Q: The target is a CHAP domain-containing protein from Bacteroidota.

Target sequence: MKRIIFITTLLIMSIFSLTSKGQTLPPLNQKIVDYVKTVIGKKVDRGECWDLANRALTDNKAEWDGEYKYGTLLNPKKDEILPGDIIQFEKVKVVFKVGNTTTTEMMPHHTAIVYRVIEAGTYELAHQNTGFSGRKVGLSEFNLNNMVKGKIYFYRPEYKK

Starting binder sequence: MDFDFDSADDKTMTLVYTDKSGETFRFKWERDEENGTVTAVFERLNGDDGEDDPVTEMLFDEDLSNEELAREFRSMLRRYDDDASDEDIRLER

Computed backbone of the complex, before any changes:
């Protein structure tokens, strides 16, 4: 009856650490995060990665090109990445190890939403059409240090001026 | 559901699943006898746009059984299709 308590406690500690970083988000970023919360575990449109970003931006009346420029391009060396920002992956290869398994994820053209910032360079992403989440919106950890090739682009969603 | 692994190549195995919408998934593994490892590749197979889809490759530092590898495939399939049935998984020749 009491055998799993340590695992639960460790998870609770991680959750508290993440929430202690909660700050006032730009209003549109907060709306996008709120939208993502409502669709976790659900299929958005066709279940493709772009569909999630499209629905989040469109439903919240963001100004964007309707393609792959989701807002203001950020410079991650100067700009803080926030929950609600959108990531585009281009020809990206990520390599990471869990236990005895080394996983390589190849993302030639992929879109995700930053759901939480764990620390600079480490994010919890919301996306569809991945090996971790399949066709439903799922969350996965992404660490920039695990990227071995390709390019990523961070966008701050914007309203029309 | 059990697959007849005795009739398949011991070093290379391919499983295929087609969902109700006609979307096809493939899981292929190869054993590396020299290093005692297994490499498995999960991918979605679609006609025109397959090259844009993510591909997941897993290197297992140990020689997993065919049954363990088949369970990995089922685990990944359930992320795409909650209703995935073992009856629709087939061994590719």
């Amino acid at each position: 009856m009491k055998r799993i308590i340590f695992i639960t406690t460790l998870l609770i500690m991680s959750i508290f650490s993440l929430t202690s970083k909660g700050q006032t988000l730009p209003p549109l970023n907060q709306k996008i995060v709120d939208y993502v919360k409502t669709v976790i575990g659900k299929k958005v449109d066709r279940g493709e990665c772009w569909d999630l970003a499209n629905r989040a931006l469109t439903d919240n009346k963001a100004e964007w090109d309707g393609e792959y420029k989701y807002g203001t391009l950020l410079n991650p060396k100067k700009d803080e990445i926030l929950p609600g920002d959108i990531i585009q992956f281009e020809k990206v290869k990520v390599v990471f190890k869990v236990g005895n398994t080394t996983t390589t994820e190849m993302m030639p053209h992929h879109t995700a939403i930053v759901y939480r910032v764990i620390e600079a360079g480490t994010y919890e992403l919301a996306h569809q059409n991945t090996g971790f989440s399949g066709r439903k919106v799922g969350l996965s950890e992404f660490n920039l240090n695990n990227m071995v090739k390709g390019k990523i682009y961070f966008y701050r969603p914007e309203y029309k001026k | 559901m059990d697959f007849d692994f005795d009739s398949a190549d011991d070093k290379t195995m391919t499983l295929v699943y087609t969902d109700k919408s006609g979307e096809t998934f493939r899981f292929k593994w190869e054993r590396d006898e020299e290093n005692g490892t297994v490499t498995a590749v999960f991918e979605r197979l679609n006609g025109d746009d397959g090259e844009d889809d993510p591909v997941t490759e897993m290197l297992f530092d140990e020689d997993l059984s065919n049954e363990e590898l088949a369970r990995e495939f089922r685990s990944m399939l359930r992320r795409y299709d909650d209703d995935a049935s073992d009856e629709d998984i087939r061994l590719e020749r």

A: All structures here, and the effect of every change, come from computational prediction rather than measurement.

Q: With the starting binder as the template, what does L59->T do?

A: The predicted effect is positive, and this variant becomes the template. Position 59 lies in the binder's fourth strand, where leucine and threonine both make a backbone hydrogen bond with the target's T102. Since that contact is unchanged, the gain may come from threonine's branched side chain, which favors the extended shape needed for strand pairing.

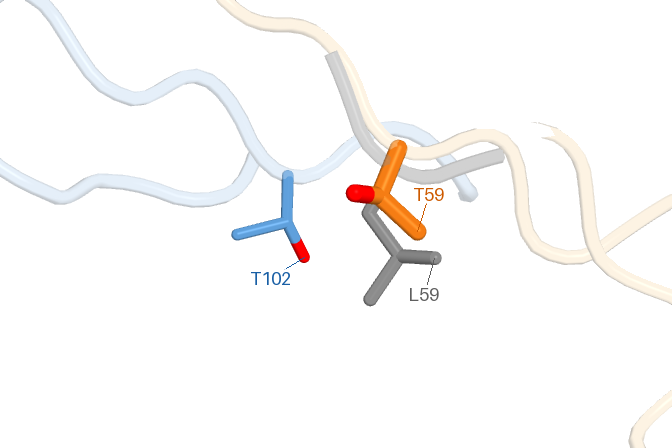
L59->T beside the target's T102, with the old side chain in gray, the new one in orange and target residues in blue. Dashes in these pictures mark polar contacts in a single prediction; the text goes by what most predictions agree on, which may be fewer bonds.

Q: What about T56->Y, in the same strand?

A: Its predicted effect is negative, so T56 stays. Threonine hydrogen-bonds to the target's E105, whereas tyrosine rests against the target's T103 and E105 without that bond. The binder's Y80 gains a hydrogen bond to the target's N129, but this apparently does not make up for replacing a small polar partner of E105.

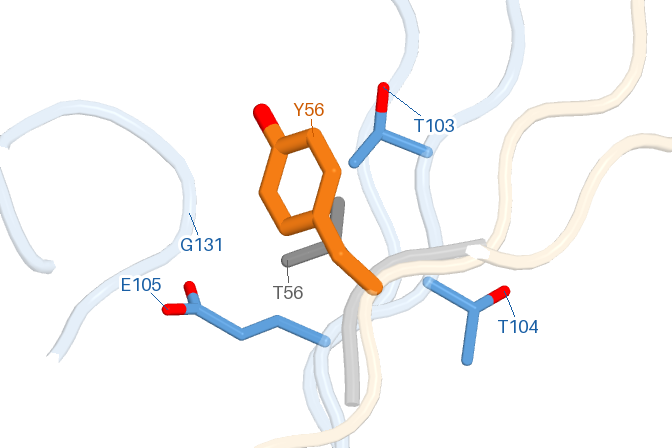
T56->Y with the target's T103, T104, E105 and G131.

Q: How do T59->N and F60->L fare together?

A: The predicted effect is strongly negative, and neither is kept. In the template, T59 pairs with the backbone of the target's T102, and F60 lies against the target's T101. The variant cannot be placed reliably on the target. Asparagine suits strands less well and leucine lacks the aromatic ring, so either could be responsible.

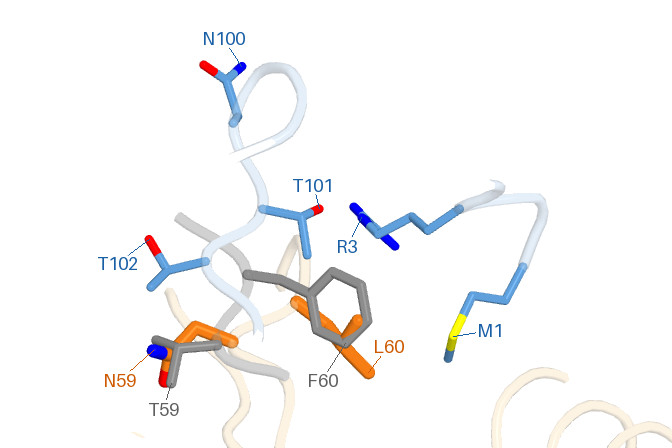
T59->N and F60->L, with target residues including N100, T101 and T102.

Q: What happens with M13->L and Y80->W?

A: This pair has a positive predicted effect, and both enter the template. Position 13, in the first strand, has no stable target contact either way. In the binder's helix, Y80 hydrogen-bonds to the backbone of the target's T130 and lies against G134 and R135 in the same loop. Tryptophan gives up that bond but covers the target's N129, T130, G134 and R135.

Meanwhile, the binder's R44 loses its salt bridge with the target's E48, and the binder's D53 no longer sits near that like charge. The larger ring's broader coverage plausibly explains the gain, though its share cannot be separated from that of M13->L.

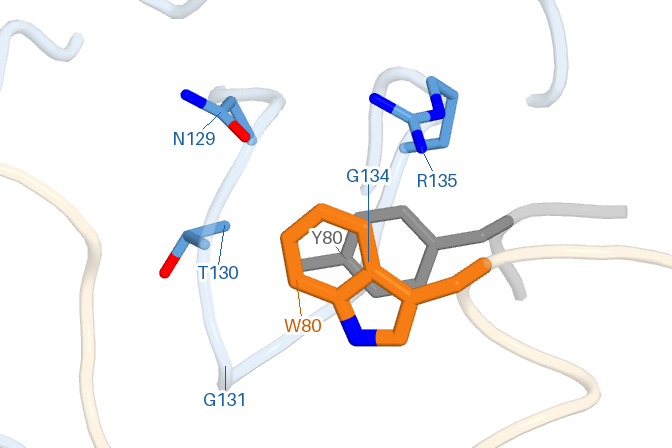
Y80->W with the target's N129, T130, G131, G134 and R135.

Q: And F27->M, in the second strand?

A: The effect is predicted to be negative, so F27 remains. Neither side chain has a lasting contact with the target, yet the binder's M58 loses its packing against the target's T101. The phenylalanine may support the fold that positions the fourth strand.

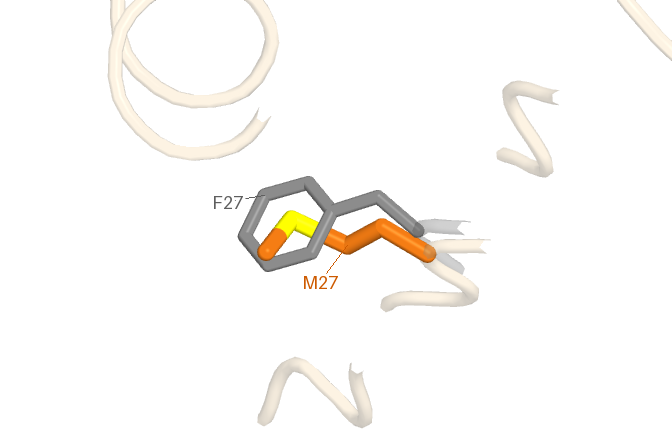
F27->M, with no target residue near enough to show.

Q: What comes of R44->M with P54->N?

A: Together they have a negative predicted effect, and the template stands. R44, in the binder's third strand, hydrogen-bonds to the target's N129 while lying near the like charge of its R135. Methionine removes both the bond and the charge, and only grazes those residues. At binder position 54, proline brushes the target's M106, P108 and N129 to G131, while asparagine keeps just faint contact with N129 and T130. This variant alone cannot show which loss matters.

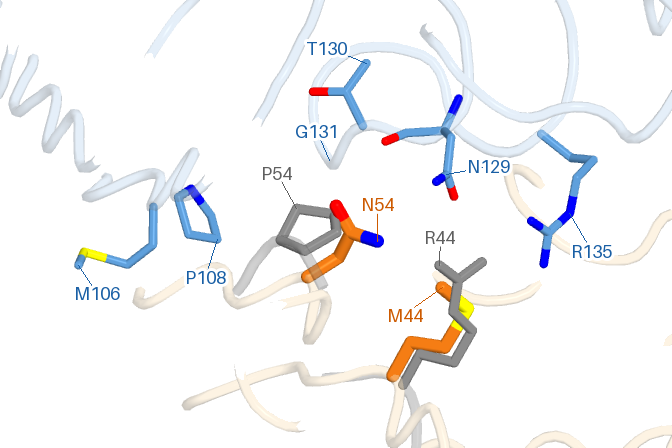
P54->N and R44->M among the target's M106, P108, N129, T130, G131 and R135.

Q: How does the combination of D52->F, V55->I and D63->S do?

A: The predicted effect is positive, and all three carry forward. I55 keeps valine's backbone hydrogen bond with the target's M106, while packing against M106 passes from binder position 55 to P54. The binder's D52 lightly touches the target's P108 and H109, but F52 has no settled contact, nor does either residue at binder position 63. A better fit around the nonpolar M106 could help, as could shedding negative charge, but no single change can be credited.

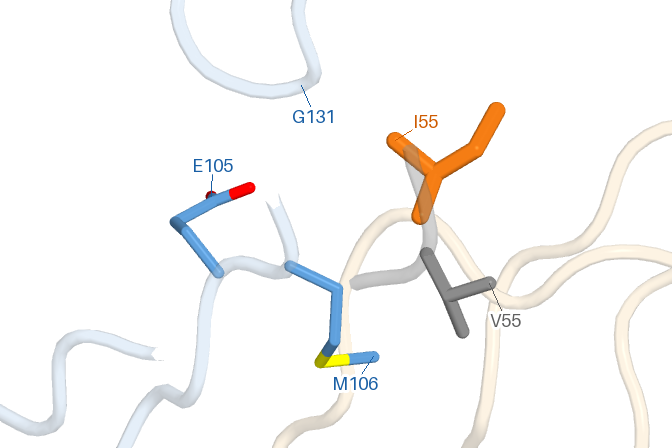
V55->I with the target's E105, M106 and G131.

Q: What about D2->A with L69->A?

A: Here the predicted effect is negative, and both are dropped. Binder positions 2, in a loop, and 69, in the helix, have no stable target contact before or after, so contacts do not explain it. Shortening a leucine might weaken the binder's internal packing.

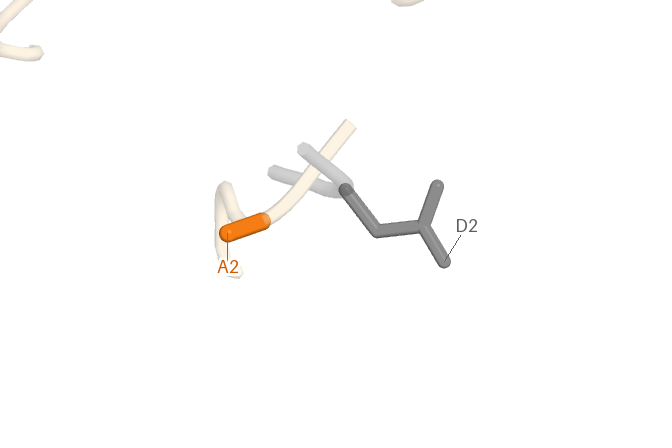
D2->A, with no target residue close enough to draw.

Q: What does R44->M do alone?

A: Its predicted effect is neutral, so the template keeps R44. The hydrogen bond to the target's N129 goes, perhaps offset by relief of repulsion from its R135. The binder's D61 also loses its salt bridge to the target's K97 and its backbone bond and packing with the target's N100, at no evident cost. This casts suspicion on P54->N in the earlier pair, although the template has since changed.

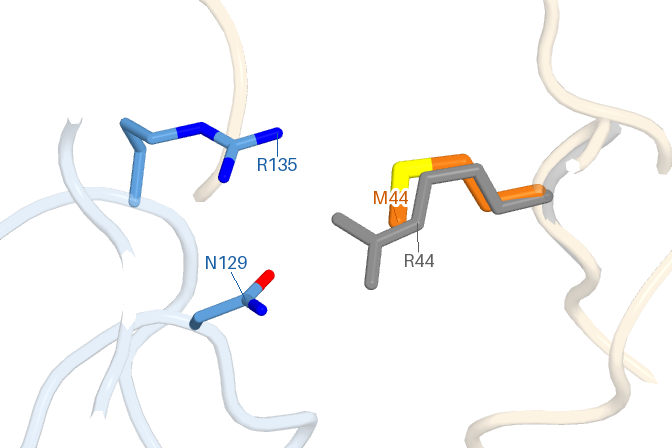
R44->M beside the target's N129 and R135.

Q: And W80->F, in the helix?

A: That change has a negative predicted effect, and W80 stays. Phenylalanine still lies against the target's T130 and G134 but loses tryptophan's packing with N129 and R135. As the only change, it supports the inference that this target loop favors a broad ring surface, beyond simply an aromatic one.

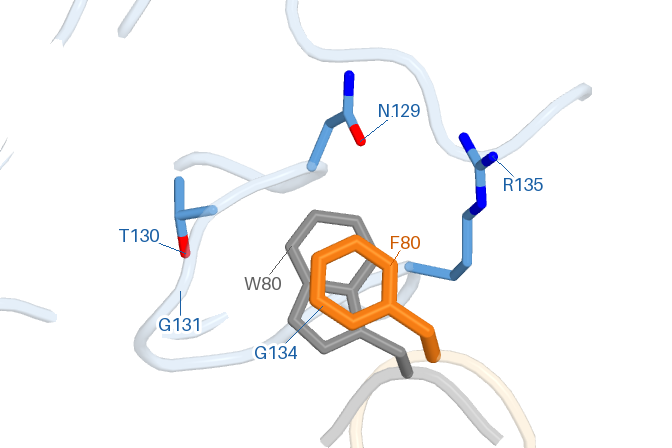
W80->F with the target's N129, T130, G131, G134 and R135.

Q: What follows from E33->P?

A: The predicted effect is neutral, and it is not adopted. Neither residue engages the target from this binder loop, which seems to tolerate proline. Elsewhere, the binder's M58 gains packing with the target's T103, while the binder's D61 loses its hold on the target's K97 and N100.

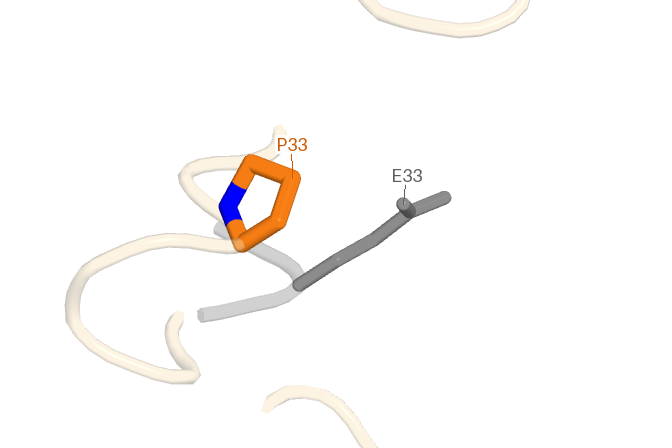
E33->P, with no target residue within drawing range.

Q: How about T12->E, E67->G and S75->D together?

A: They are neutral in predicted effect, leaving the template as it is. Position 12 is in the binder's first strand and the others are in its helix, and none makes a persistent target contact in either form. Glycine and aspartate often weaken helices, but no net penalty shows here.

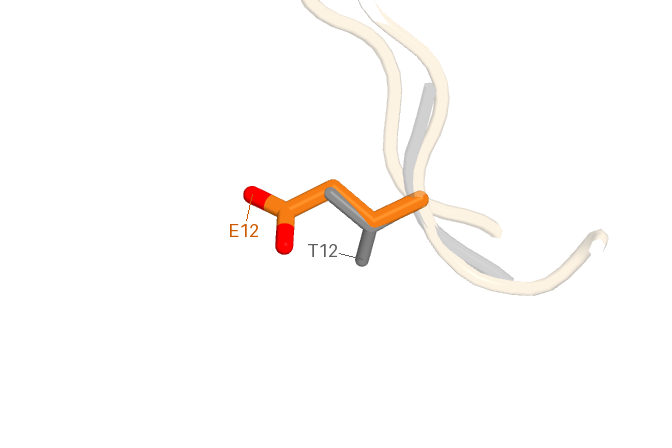
T12->E, with no target residue near enough to appear.

Q: What does D88->G do?

A: The prediction is essentially unchanged, so D88 remains. This binder loop position has no stable target contact with either residue, which fits its side chain being dispensable for the interface.

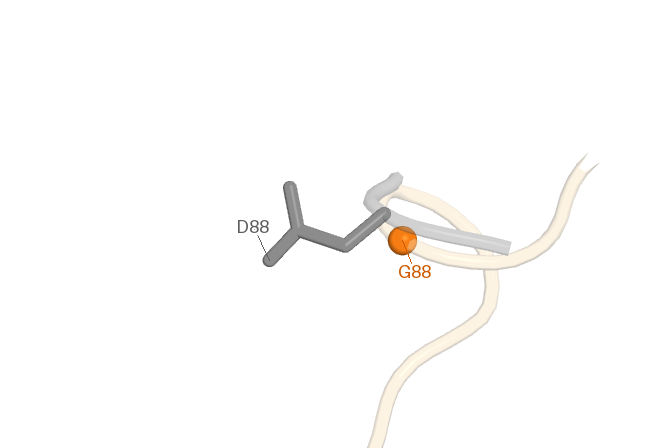
D88->G, with no target residue close enough to show.

Q: And R44->M combined with E72->H and S85->T?

A: The predicted effect is neutral, and none is kept. M44 again trades the hydrogen bond to the target's N129 and the like charge near its R135 for glancing contact with both. Binder positions 72, in the helix, and 85, in a loop, form no lasting target contacts. The result agrees with R44->M alone.

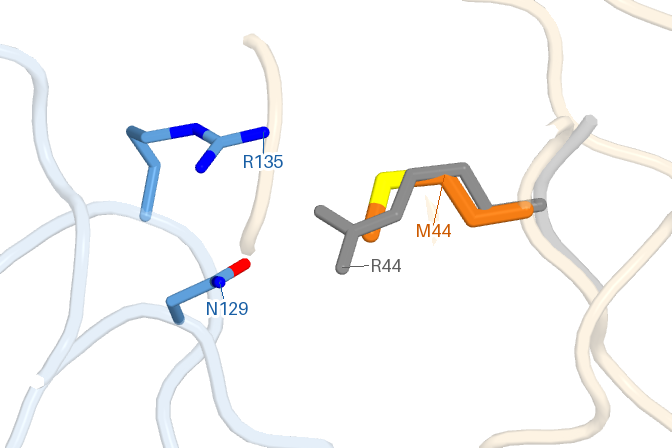
R44->M with the target's N129 and R135.

Q: What happens with T56->S, E62->T and R79->W?

A: A large negative effect is predicted, and the template stands. The binder's T56 hydrogen-bonds to and packs against the target's E105, whereas serine only skims the target strand from T103 to M106. Binder position 62 loses a faint touch with the target's N100.

In the binder's helix, R79 hydrogen-bonds to the backbone of the target's G131, rests against S133 and pairs backbone to backbone with R135. Tryptophan instead bonds to the backbone of the target's F132 and lies against F132 and S133, and the neighboring binder W80 loses its packing with the target's T130. Disturbing the strand and loop contacts at once may explain the size of the drop, but the blame cannot be divided.

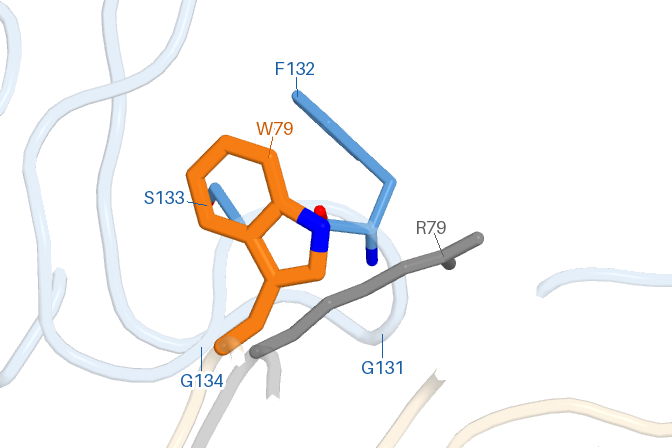
R79->W with the target's G131, F132, S133 and G134.

Q: How do S21->D and L69->A fare?

A: Their predicted effect is negative, so both are left out. Neither the binder's loop position 21 nor its helix position 69 holds a target contact, before or after. Both variants containing L69->A do worse, which suggests that the leucine supports the fold, though neither isolates it.

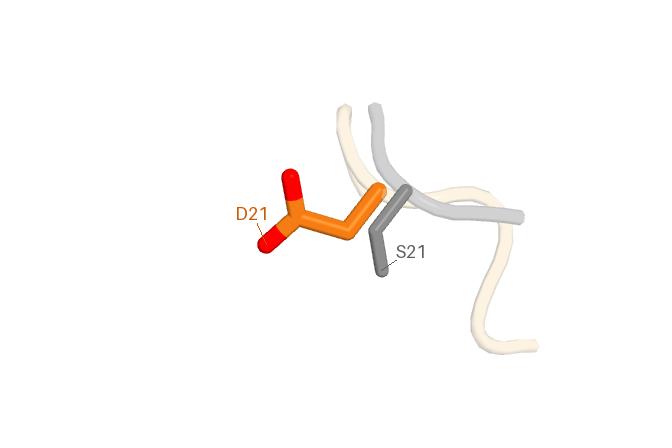
S21->D, with no target residue near enough to draw.

Q: What about N35->A?

A: It has a neutral predicted effect and is not carried forward. This binder loop position has no stable target contact either way. The binder's M58 shifts from the target's T101 to T103, and the binder's D61 loses its salt bridge to the target's K97 and backbone bond to N100. Once more, those D61 contacts appear expendable.

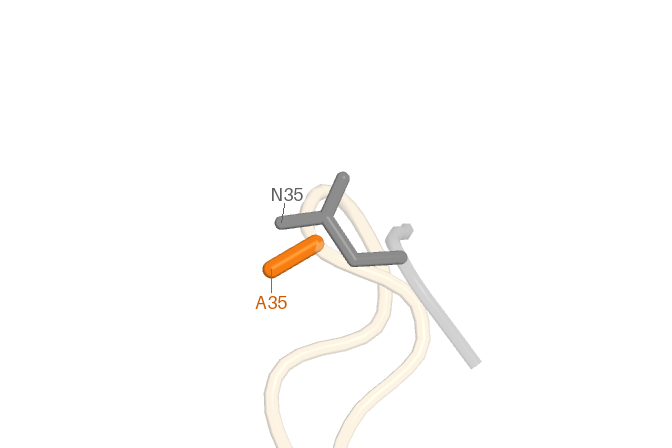
N35->A, with no target residue close enough to appear.

Q: What comes of E23->Q, R44->K and T59->P?

A: The predicted effect is strongly negative, and all three are discarded. The variant has no reliable placement on the target, so only the old contacts offer clues. In the template, E23 forms a salt bridge with the target's R135, R44 bonds to the target's N129, and T59 pairs with the backbone of the target's T102. Proline lacks a backbone amide hydrogen and tends to disrupt strands, making it a likely cause. However, glutamine removes the charge that complements R135, and lysine may not reproduce arginine's bond.

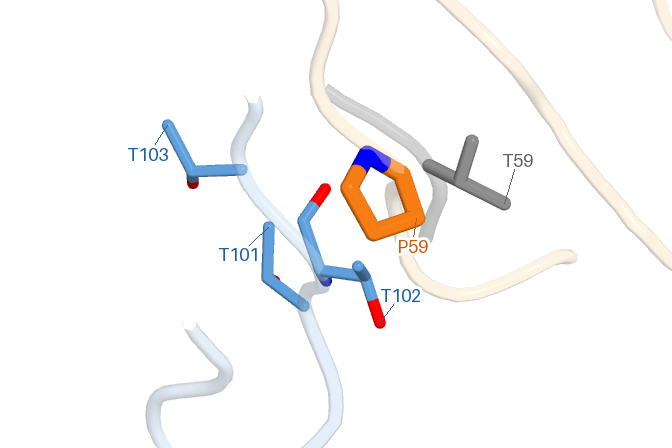
T59->P, with the variant laid onto the template's pose beside the target's T101, T102 and T103.

Q: Which design comes out best overall?

A: It is the template carrying M13->L, D52->F, V55->I, L59->T, D63->S and Y80->W. Against the starting binder, their combined predicted effect is strongly positive, and the interface is modelled with confidence.

Final binder sequence: MDFDFDSADDKTLTLVYTDKSGETFRFKWERDEENGTVTAVFERLNGDDGEFDPITEMTFDESLSNEELAREFRSMLRRWDDDASDEDIRLER

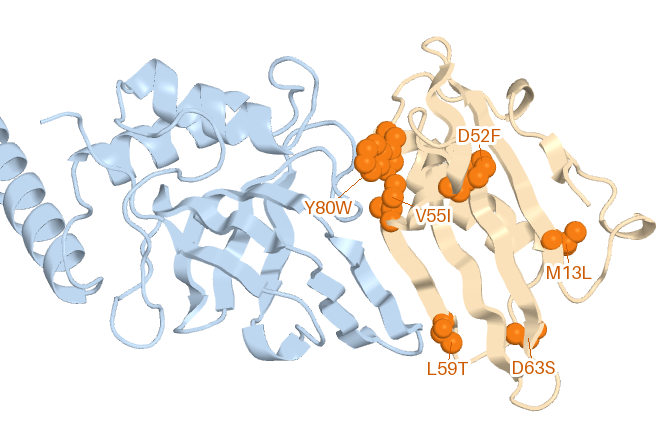
The final complex, with the target in pale blue, the binder in pale orange and side chains that differ from the start as orange spheres.

Q: What does this target want from a binder?

A: The predictions favor a binder strand that pairs with the target's backbone, with I55, E57 and T59 meeting the target's M106, T104 and T102. Strand-friendly side chains suit this stretch, particularly threonine at 59 and at 56, where it bonds to the target's E105. The binder's P54 rests against the target's M106, and its large nonpolar M58 and F60 cover the target's T101.

They also favor a helix set against the target loop from N129 to K136, with a broad tryptophan at binder position 80 and, less certainly, arginine at 79. The binder's acidic E23 and D82 complement the target's R135 and K136. The contacts of the binder's R44 and D61 seem less important.

The predictions argue against tyrosine at binder position 56 and phenylalanine at 80. On evidence from combined changes only, they also disfavor proline or asparagine at 59 and asparagine at 54. Away from the interface, they favor keeping F27 and probably L69, which may hold the binder in shape.